# Mutating a nanobody against a DUF4258 domain

The target was a DUF4258 domain-containing protein from Planctomycetota.

Target sequence: MQLFQKLKTLVFEERYVIGQHASERLEERGMMEWQAVVGLANGVLLKERLDAQPNPIIEVSQILEDGTRVKAVWSYLGNSGFAKLVTVHYFDEE

Starting nanobody, numbered sequentially along the chain: QVQLVESGGGLVQAGGSLRLSCAASGSISNIYYGGWYRQAPGKQRELVAAIIGRGRTLYADSVKGRFTLSRDNAKNTVYLQMNSLKPEDTAVYYCNVYSDTVYWGQGTQVTVSS

Predicted complex (target, then binder):
Amino acid sequence: MQLFQKLKTLVFEERYVIGQHASERLEERGMMEWQAVVGLANGVLLKERLDAQPNPIIEVSQILEDGTRVKAVWSYLGNSGFAKLVTVHYFDEE
Amino acid sequence: QVQLVESGGGLVQAGGSLRLSCAASGSISNIYYGGWYRQAPGKQRELVAAIIGRGRTLYADSVKGRFTLSRDNAKNTVYLQMNSLKPEDTAVYYCNVYSDTVYWGQGTQVTVSS
């Protein structure tokens, strides 16, 4: 099973958490948690990093309701079997 | 094989109502996510409403209080009740379902005249 599909299933089963860094980035951008969650449904996979530490991650391009593009980083927490939103960027932020 | 059958679009005057339906046919085990997106000419496709998990519904700010999303798991159908329609709601509306993979409907035109 691709990591991307696994993480989408977990998120839509409501088995996810919002990381502290991601929470701060959402607040700074006036972005609601639900926008990141729902936007994953049709997000465009940019990269899977199965060997990322401490946990495997995906990078996903998502479109907000106002048309703004963001990049979300989600991880798979192998210990709990939950997905974690690690961070969110505006698409041109590096 | 799964097909999404959309219905309920059309032309309506501002302040009116429409009910969009999206029925998944074929063998589908679970709908983890059901939702509607819309795309107006010259604009990017945007999320309108989604339902996940055991029925948590999420709405774009622009439609909160006016649109209601629901799901009938027995019929594998997702509904979007659209009330108090405005000209800016004019768009092609796309049904979107995640189960074993992502499915998209063909789109249905909603046109709200002033």
């Amino acid at each position: 099973m691709q990591l991307f599909q696994k993480l989408k299933t977990l998120v839509f089963e409501e088995r996810y958490v919002i990381g502290q860094h991601a929470s701060e980035r959402l607040e700074e951008r006036g972005m609601m948690e639900w926008q990141a969650v729902v936007g994953l449904a049709n997000g465009v996979l940019l990269k899977e990093r199965l060997d990322a530490q401490p946990n495997p991650i995906i990078e996903v391009s998502q479109i907000l309701e106002d048309g703004t593009r963001v990049k979300a980083v989600w991880s798979y927490l192998g210990n709990s079997g939950f997905a974690k939103l690690v961070t969110v960027h505006y698409f041109d932020e590096e | 094989q799964v097909q999404l059958v959309e219905s309920g679009g059309g032309l309506v005057q501002a302040g009116g109502s429409l009910r969009l339906s999206c029925a998944a046919s074929g063998s589908i085990s679970n709908i983890y996510y059901g939702g509607w997106y819309r795309q107006a000419p010259g604009k990017q496709r945007e999320l309108v409403a989604a339902i996940i998990g055991r029925g948590r519904t999420l709405y774009a700010d622009s439609v909160k209080g006016r649109f209601t999303l629901s799901r009938d798991n027995a019929k594998n159908t997702v509904y979007l009740q659209m009330n108090s329609l405005k000209p800016e709601d004019t768009a092609v509306y796309y049904c979107n379902v995640y189960s074993d993979t992502v499915y998209w409907g063909q789109g249905t035109q909603v046109t709200v005249s002033s």

Every structure and binding outcome described here came from computation rather than experiment.

## 1. R56Y/N96Y

The starting nanobody served as the first template, the design against which a variant was compared. Its CDR2 residue R56 lay against target E14 and hydrogen-bonded to target Y16, while N96 in CDR3 hydrogen-bonded to target N42. Both became tyrosine.

The variant underperformed in silico and could not be placed reliably on the target. The rigid rings may have been unable to reproduce the polar contacts, so the template was kept.

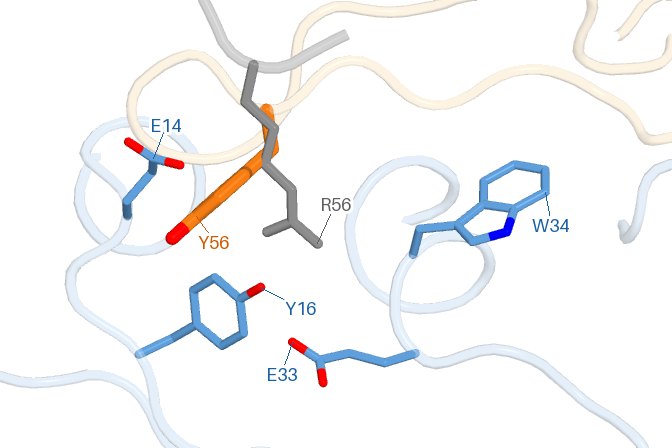
R56Y laid onto the template's pose near target E14, Y16 and W34, with the old side chain gray, the new one orange and target residues blue. Dashes in these pictures mark polar contacts in a single prediction; some don't hold up in repeat predictions, and the text doesn't count them.

## 2. Y32N/Y98T

Y32 in CDR1 rested on target T9 and E13. Y98 in CDR3 covered K8, T9 and F12 of the same target helix, hydrogen-bonding to T9 and the backbone of Q5.

Predicted affinity was lower with the two smaller polar residues, and no dependable pose emerged. Removing both rings probably left too little surface against the helix.

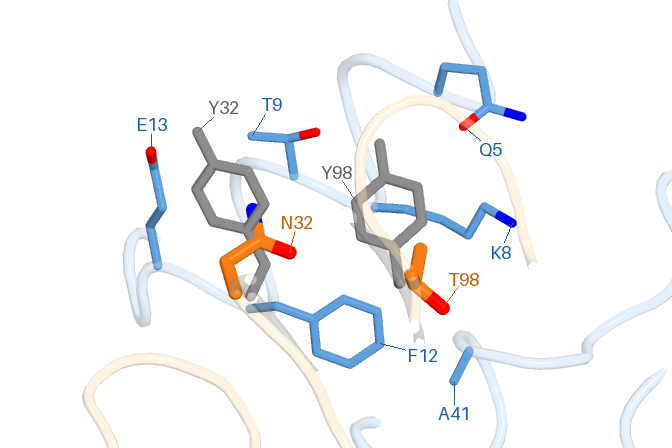
Y98T and Y32N on the template's pose, with target Q5, K8, T9, F12 and E13.

## 3. L58I/Y98K

L58 in CDR2, which leaned on target W34, became its isomer isoleucine. Lysine replaced the Y98 ring over target K8, T9 and F12.

This pair was predicted to bind more weakly, with an uncertain binding mode. Lysine lacks a flat face and might be repelled by target K8, although the altered branching at position 58 could also have mattered.

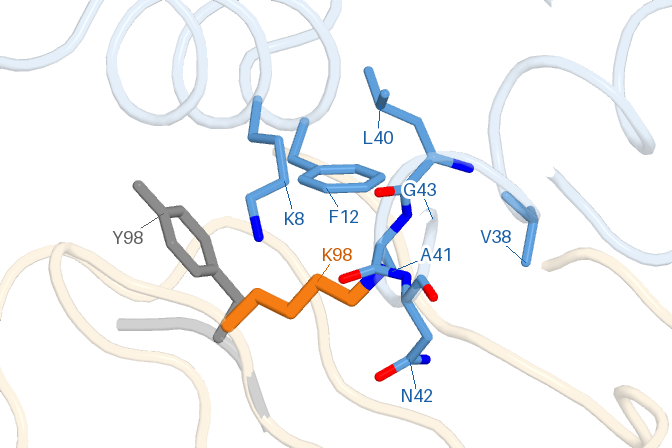
Y98K on the template's pose, near target K8, F12, A41 and N42.

## 4. R54Y/R56V

Two CDR2 arginines were replaced: R54, which only grazed target E14, and R56, which contacted both E14 and Y16.

The result was a predicted loss, without a trustworthy pose. Neither new residue is charged, and valine cannot form a side-chain hydrogen bond, so the loop may have become a poorer partner for the acidic E14.

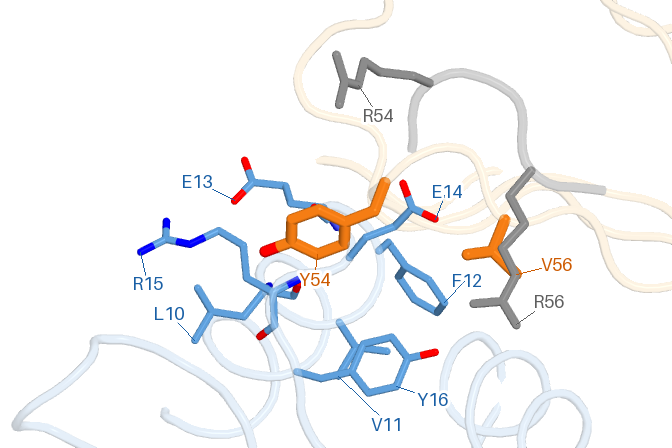
R54Y and R56V on the template's pose, beside target E13, E14 and Y16.

## 5. Y32K/Y33R

Both adjacent CDR1 tyrosines became basic residues. Y32 had touched target T9 and E13, and Y33 had nestled against target F12, V38 and A41.

The variant was predicted to bind worse, and its position on the target was unresolved. The surface around binder position 33 is nonpolar and would probably offer little compensation for burying a charge.

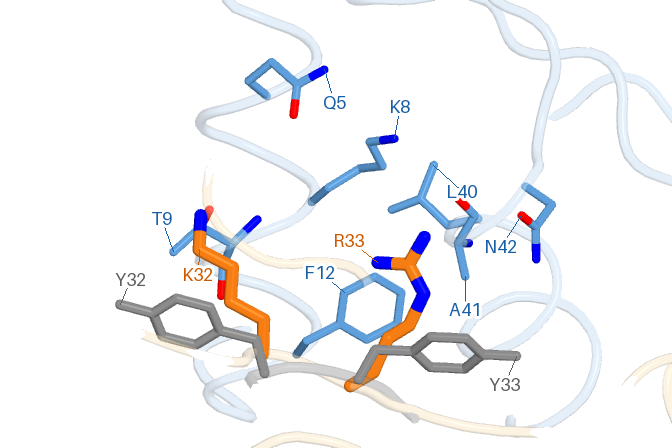
Y33R and Y32K on the template's pose, with target T9, F12 and A41.

## 6. N30R/Y98W

N30 in CDR1 had no persistent contact with the target. Y98 both packed against and hydrogen-bonded to the target helix running from Q5 to F12.

The variant outperformed the template in silico and replaced it. W98 still covered target K8, T9 and F12 but lacked the tyrosine's hydrogen bonds. Binder D100 gained a backbone hydrogen bond to target Q5, and R30 just reached target E13. A broader ring and a positive charge near glutamate were both plausible benefits, and they were not tested separately.

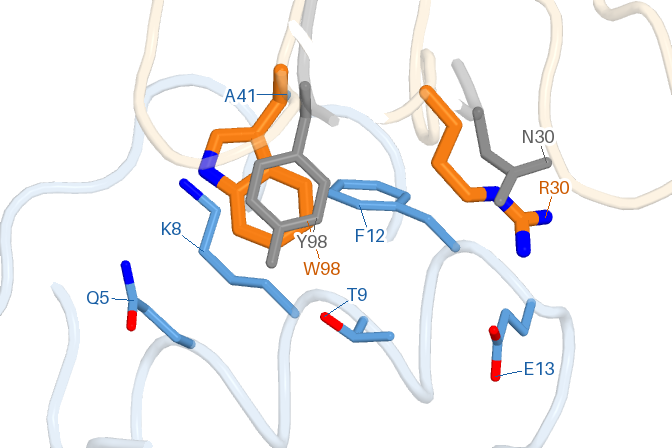
Y98W and N30R with target Q5, K8, T9, F12 and E13.

## 7. I52L/L58R

In CDR2, I52 sat against target F12 and E14, and L58 against target W34.

Predicted affinity fell, and neither mutation was retained. L52 kept F12 but lost E14, which binder R54 now touched, while R58 stayed on W34. The backbone hydrogen bond between binder D100 and target Q5 also disappeared. The changed shape at position 52 may have unsettled the fit of this particular CDR2 sequence.

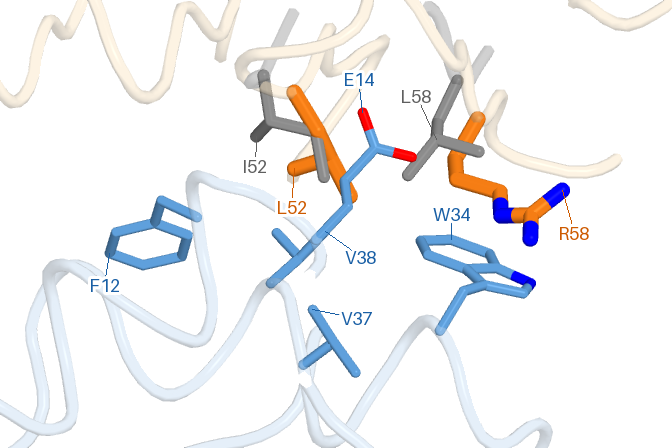
I52L and L58R with target F12, E14 and W34.

## 8. R56T/V102T

In the current template, R56 packed against target E14 without a hydrogen bond. V102 in CDR3 only brushed target K8, A41 and N42. Both became threonine.

The variant was predicted to bind more tightly and became the template. T56 hydrogen-bonded to E14, whereas T102 remained as peripheral as the valine. A short hydroxyl-bearing side chain may suit this target loop better than a long, flexible arginine, though a contribution from V102T could not be excluded.

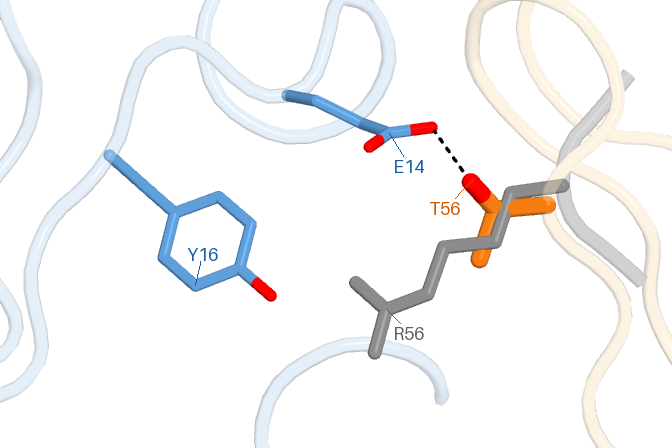
R56T with target E14 and Y16.

## 9. N96H/W98D

Two CDR3 residues were changed: N96, the hydrogen-bond partner of target N42, and W98, which lay across target K8, T9 and F12.

A large predicted loss followed, with no credible pose. Aspartate might in principle pair with K8, but it offers almost none of tryptophan's nonpolar surface. Histidine may also have missed the geometry needed to reach N42.

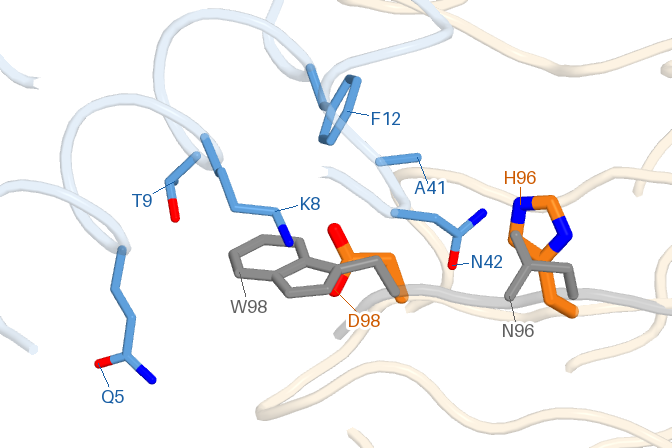
W98D and N96H on the template's pose, near target K8, T9, F12 and N42.

## 10. G53D/T56I

G53 in CDR2 formed a main-chain hydrogen bond with the backbone of target F12, and T56 hydrogen-bonded to target E14.

Predicted affinity was far lower, and the complex could not be modelled with confidence. Aspartate would bring a negative charge close to target E13 and E14, while isoleucine removed the hydroxyl that had engaged E14. Either could have disrupted the loop's fit.

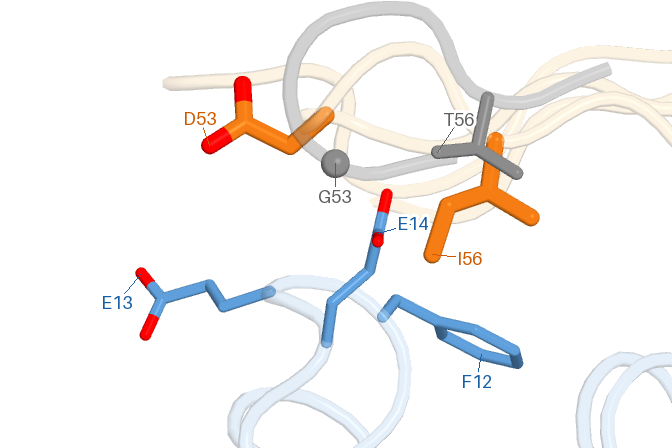
G53D and T56I on the template's pose, beside target F12, E13 and E14.

## 11. L58Y/N96R

Larger residues replaced L58, on target W34, and N96, hydrogen-bonded to target N42.

The variant underperformed badly in silico and had no reliable placement. Like tyrosine and histidine before it, arginine may have been too bulky for position 96, although each was accompanied by a second mutation.

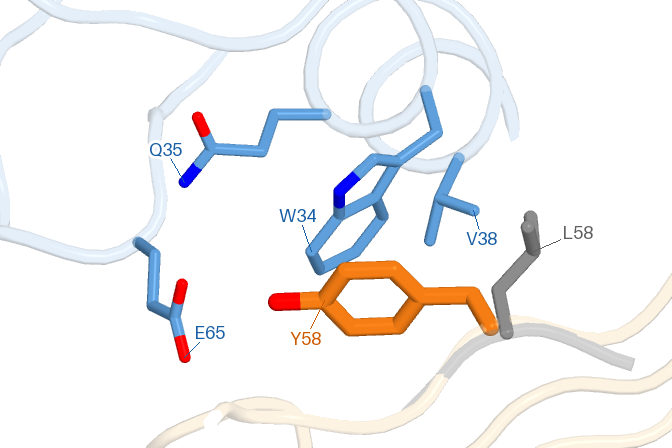
L58Y on the template's pose, near target W34, V38 and E65.

## 12. Y32F

This mutation removed only the hydroxyl of Y32, the CDR1 residue resting on target T9 and E13.

The phenylalanine variant was predicted to bind worse, so tyrosine stayed. F32 touched the same target residues, leaving the loss unexplained by contacts alone. The hydroxyl may simply suit these polar neighbors.

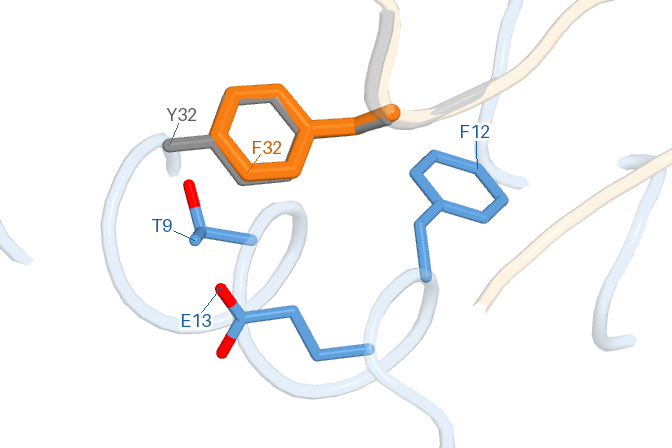
Y32F with target T9, F12 and E13.

## 13. L58R

L58, the CDR2 residue against target W34, was changed to arginine, this time on its own.

Predicted affinity was higher, and R58 entered the template. It still packed on W34, where its guanidinium group could plausibly make a cation–π interaction with the indole ring. The loss in variant 7 therefore probably reflected the accompanying I52L or the different background.

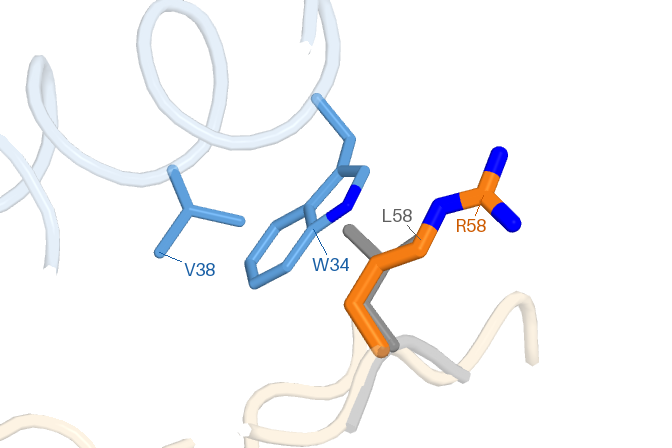
L58R with target W34 and V38.

## 14. Y33W/R58Y

Y33, against target F12, V38 and A41, was enlarged to tryptophan. R58, on target W34, became tyrosine.

This variant was predicted to bind much more weakly. W33 kept the same partners, and Y58 reached V38 as well as W34, so the contacts did not account for the decline. Crowding around V38 and removal of the arginine's charge were both possible causes.

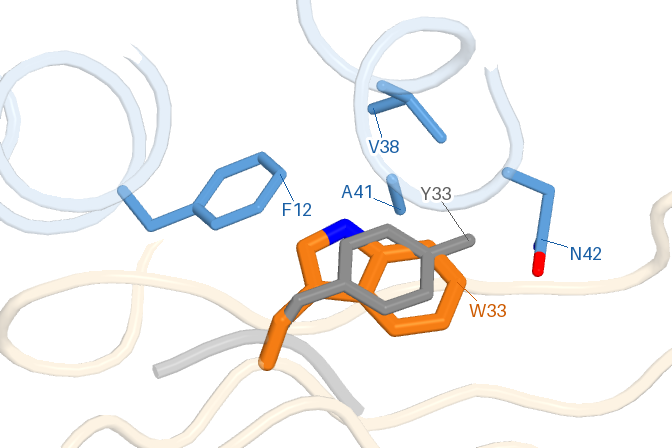
Y33W with target F12, V38, A41 and N42.

## 15. Y33W/G53A

Tryptophan again replaced Y33 on the target's F12, V38 and A41 patch. Alanine added a methyl group at G53, the backbone partner of target F12.

The predicted loss was large, and no convincing pose was found. Y33W was common to this variant and the previous one, suggesting that its larger ring fitted poorly, although it was never tested alone.

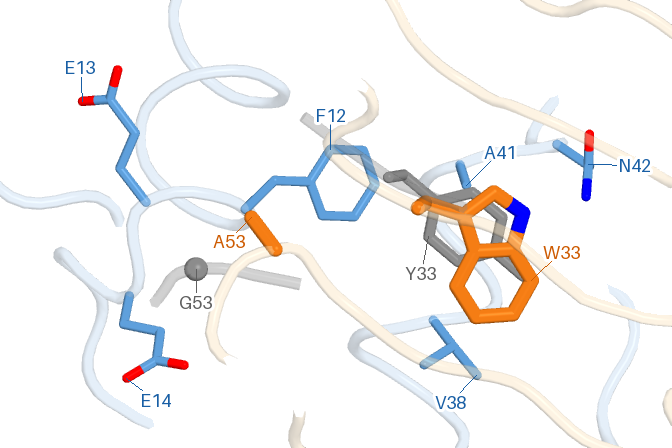
Y33W and G53A with target F12, E13, V38 and A41.

## 16. I52L/G53A

Two neighboring CDR2 residues were mutated together. I52 had contacted target F12 and E14, and G53 had hydrogen-bonded to the backbone of F12.

The combination was predicted to bind better and became the template. A53 preserved the backbone hydrogen bond and added packing against target E13. L52 kept E14 but left F12, which binder Y32 now touched. Each mutation had earlier appeared in a losing pair, so their value probably depended on context, perhaps through a joint adjustment of the loop.

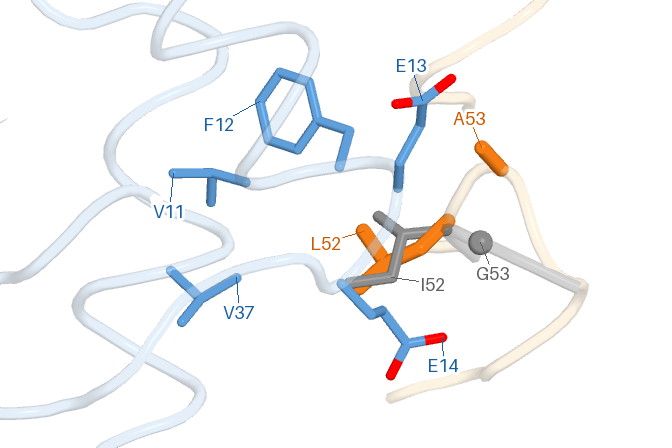
I52L and G53A with target F12, E13 and E14.

## 17. Y32L/Y33N

In CDR1, Y32 now rested on target T9, F12 and E13, and Y33 on target F12, V38 and A41. Both were exchanged for smaller, nonaromatic residues.

The variant fell far below the template in silico and lacked a well-defined pose. Losing both rings probably stripped away much of the packing around F12, and the template was retained.

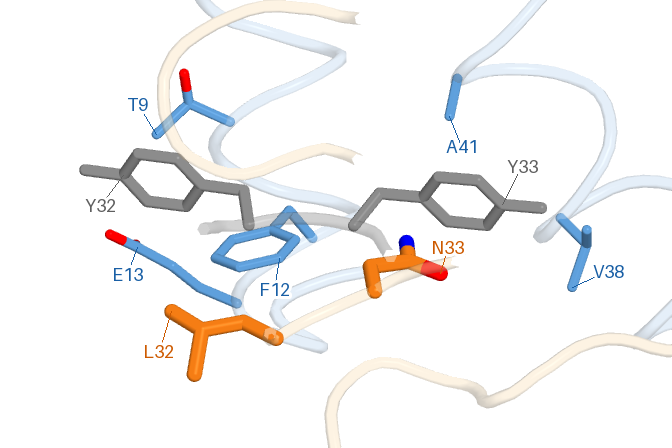
Y33N and Y32L on the template's pose, with target T9, F12, E13, V38 and A41.

## The final design and what the target favors

The best design was variant 16, carrying N30R/I52L/G53A/R56T/L58R/Y98W/V102T. It was predicted to bind far better than the starting nanobody, with a confidently modelled interface.

Final sequence: QVQLVESGGGLVQAGGSLRLSCAASGSISRIYYGGWYRQAPGKQRELVAAILARGTTRYADSVKGRFTLSRDNAKNTVYLQMNSLKPEDTAVYYCNVWSDTTYWGQGTQVTVSS

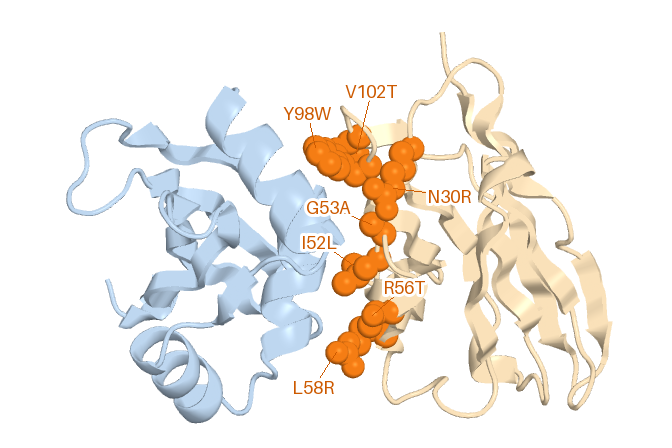
The final complex, with the target pale blue, the nanobody pale orange and side chains that differ from the start as orange spheres.

The predictions favored aromatic coverage of the target helices, centered on F12. Binder Y32, Y33 and W98 all packed against this residue, with W98 extending over target Q5, K8 and T9. Tyrosine remained the choice at 32 and 33, where even Y32F was a predicted loss. Binder L47 and A50 supplied nonpolar packing on target V38, and arginine was preferred to leucine at position 58, against target W34.

Around this core, the models favored compact hydrogen-bonding residues and complementary charge. Binder N96 and framework Y37 bonded to target N42, with framework W104 packed alongside, and D100 made a backbone hydrogen bond to target Q5. At the acidic E13 and E14 of the target, binder R30 formed a salt bridge with E13 and R54 packed against it, while T56 bonded to E14 and L52 lay beside it. A small residue at binder position 53 preserved the backbone bond to F12.

The predictions argued against nonaromatic residues at binder positions 32, 33 and 98, tryptophan at 33, larger residues at 96, aspartate at 53, tyrosine at 58, and hydrophobic or aromatic residues at 56. These cautions came from paired mutations, so they apply most firmly to the combinations tested.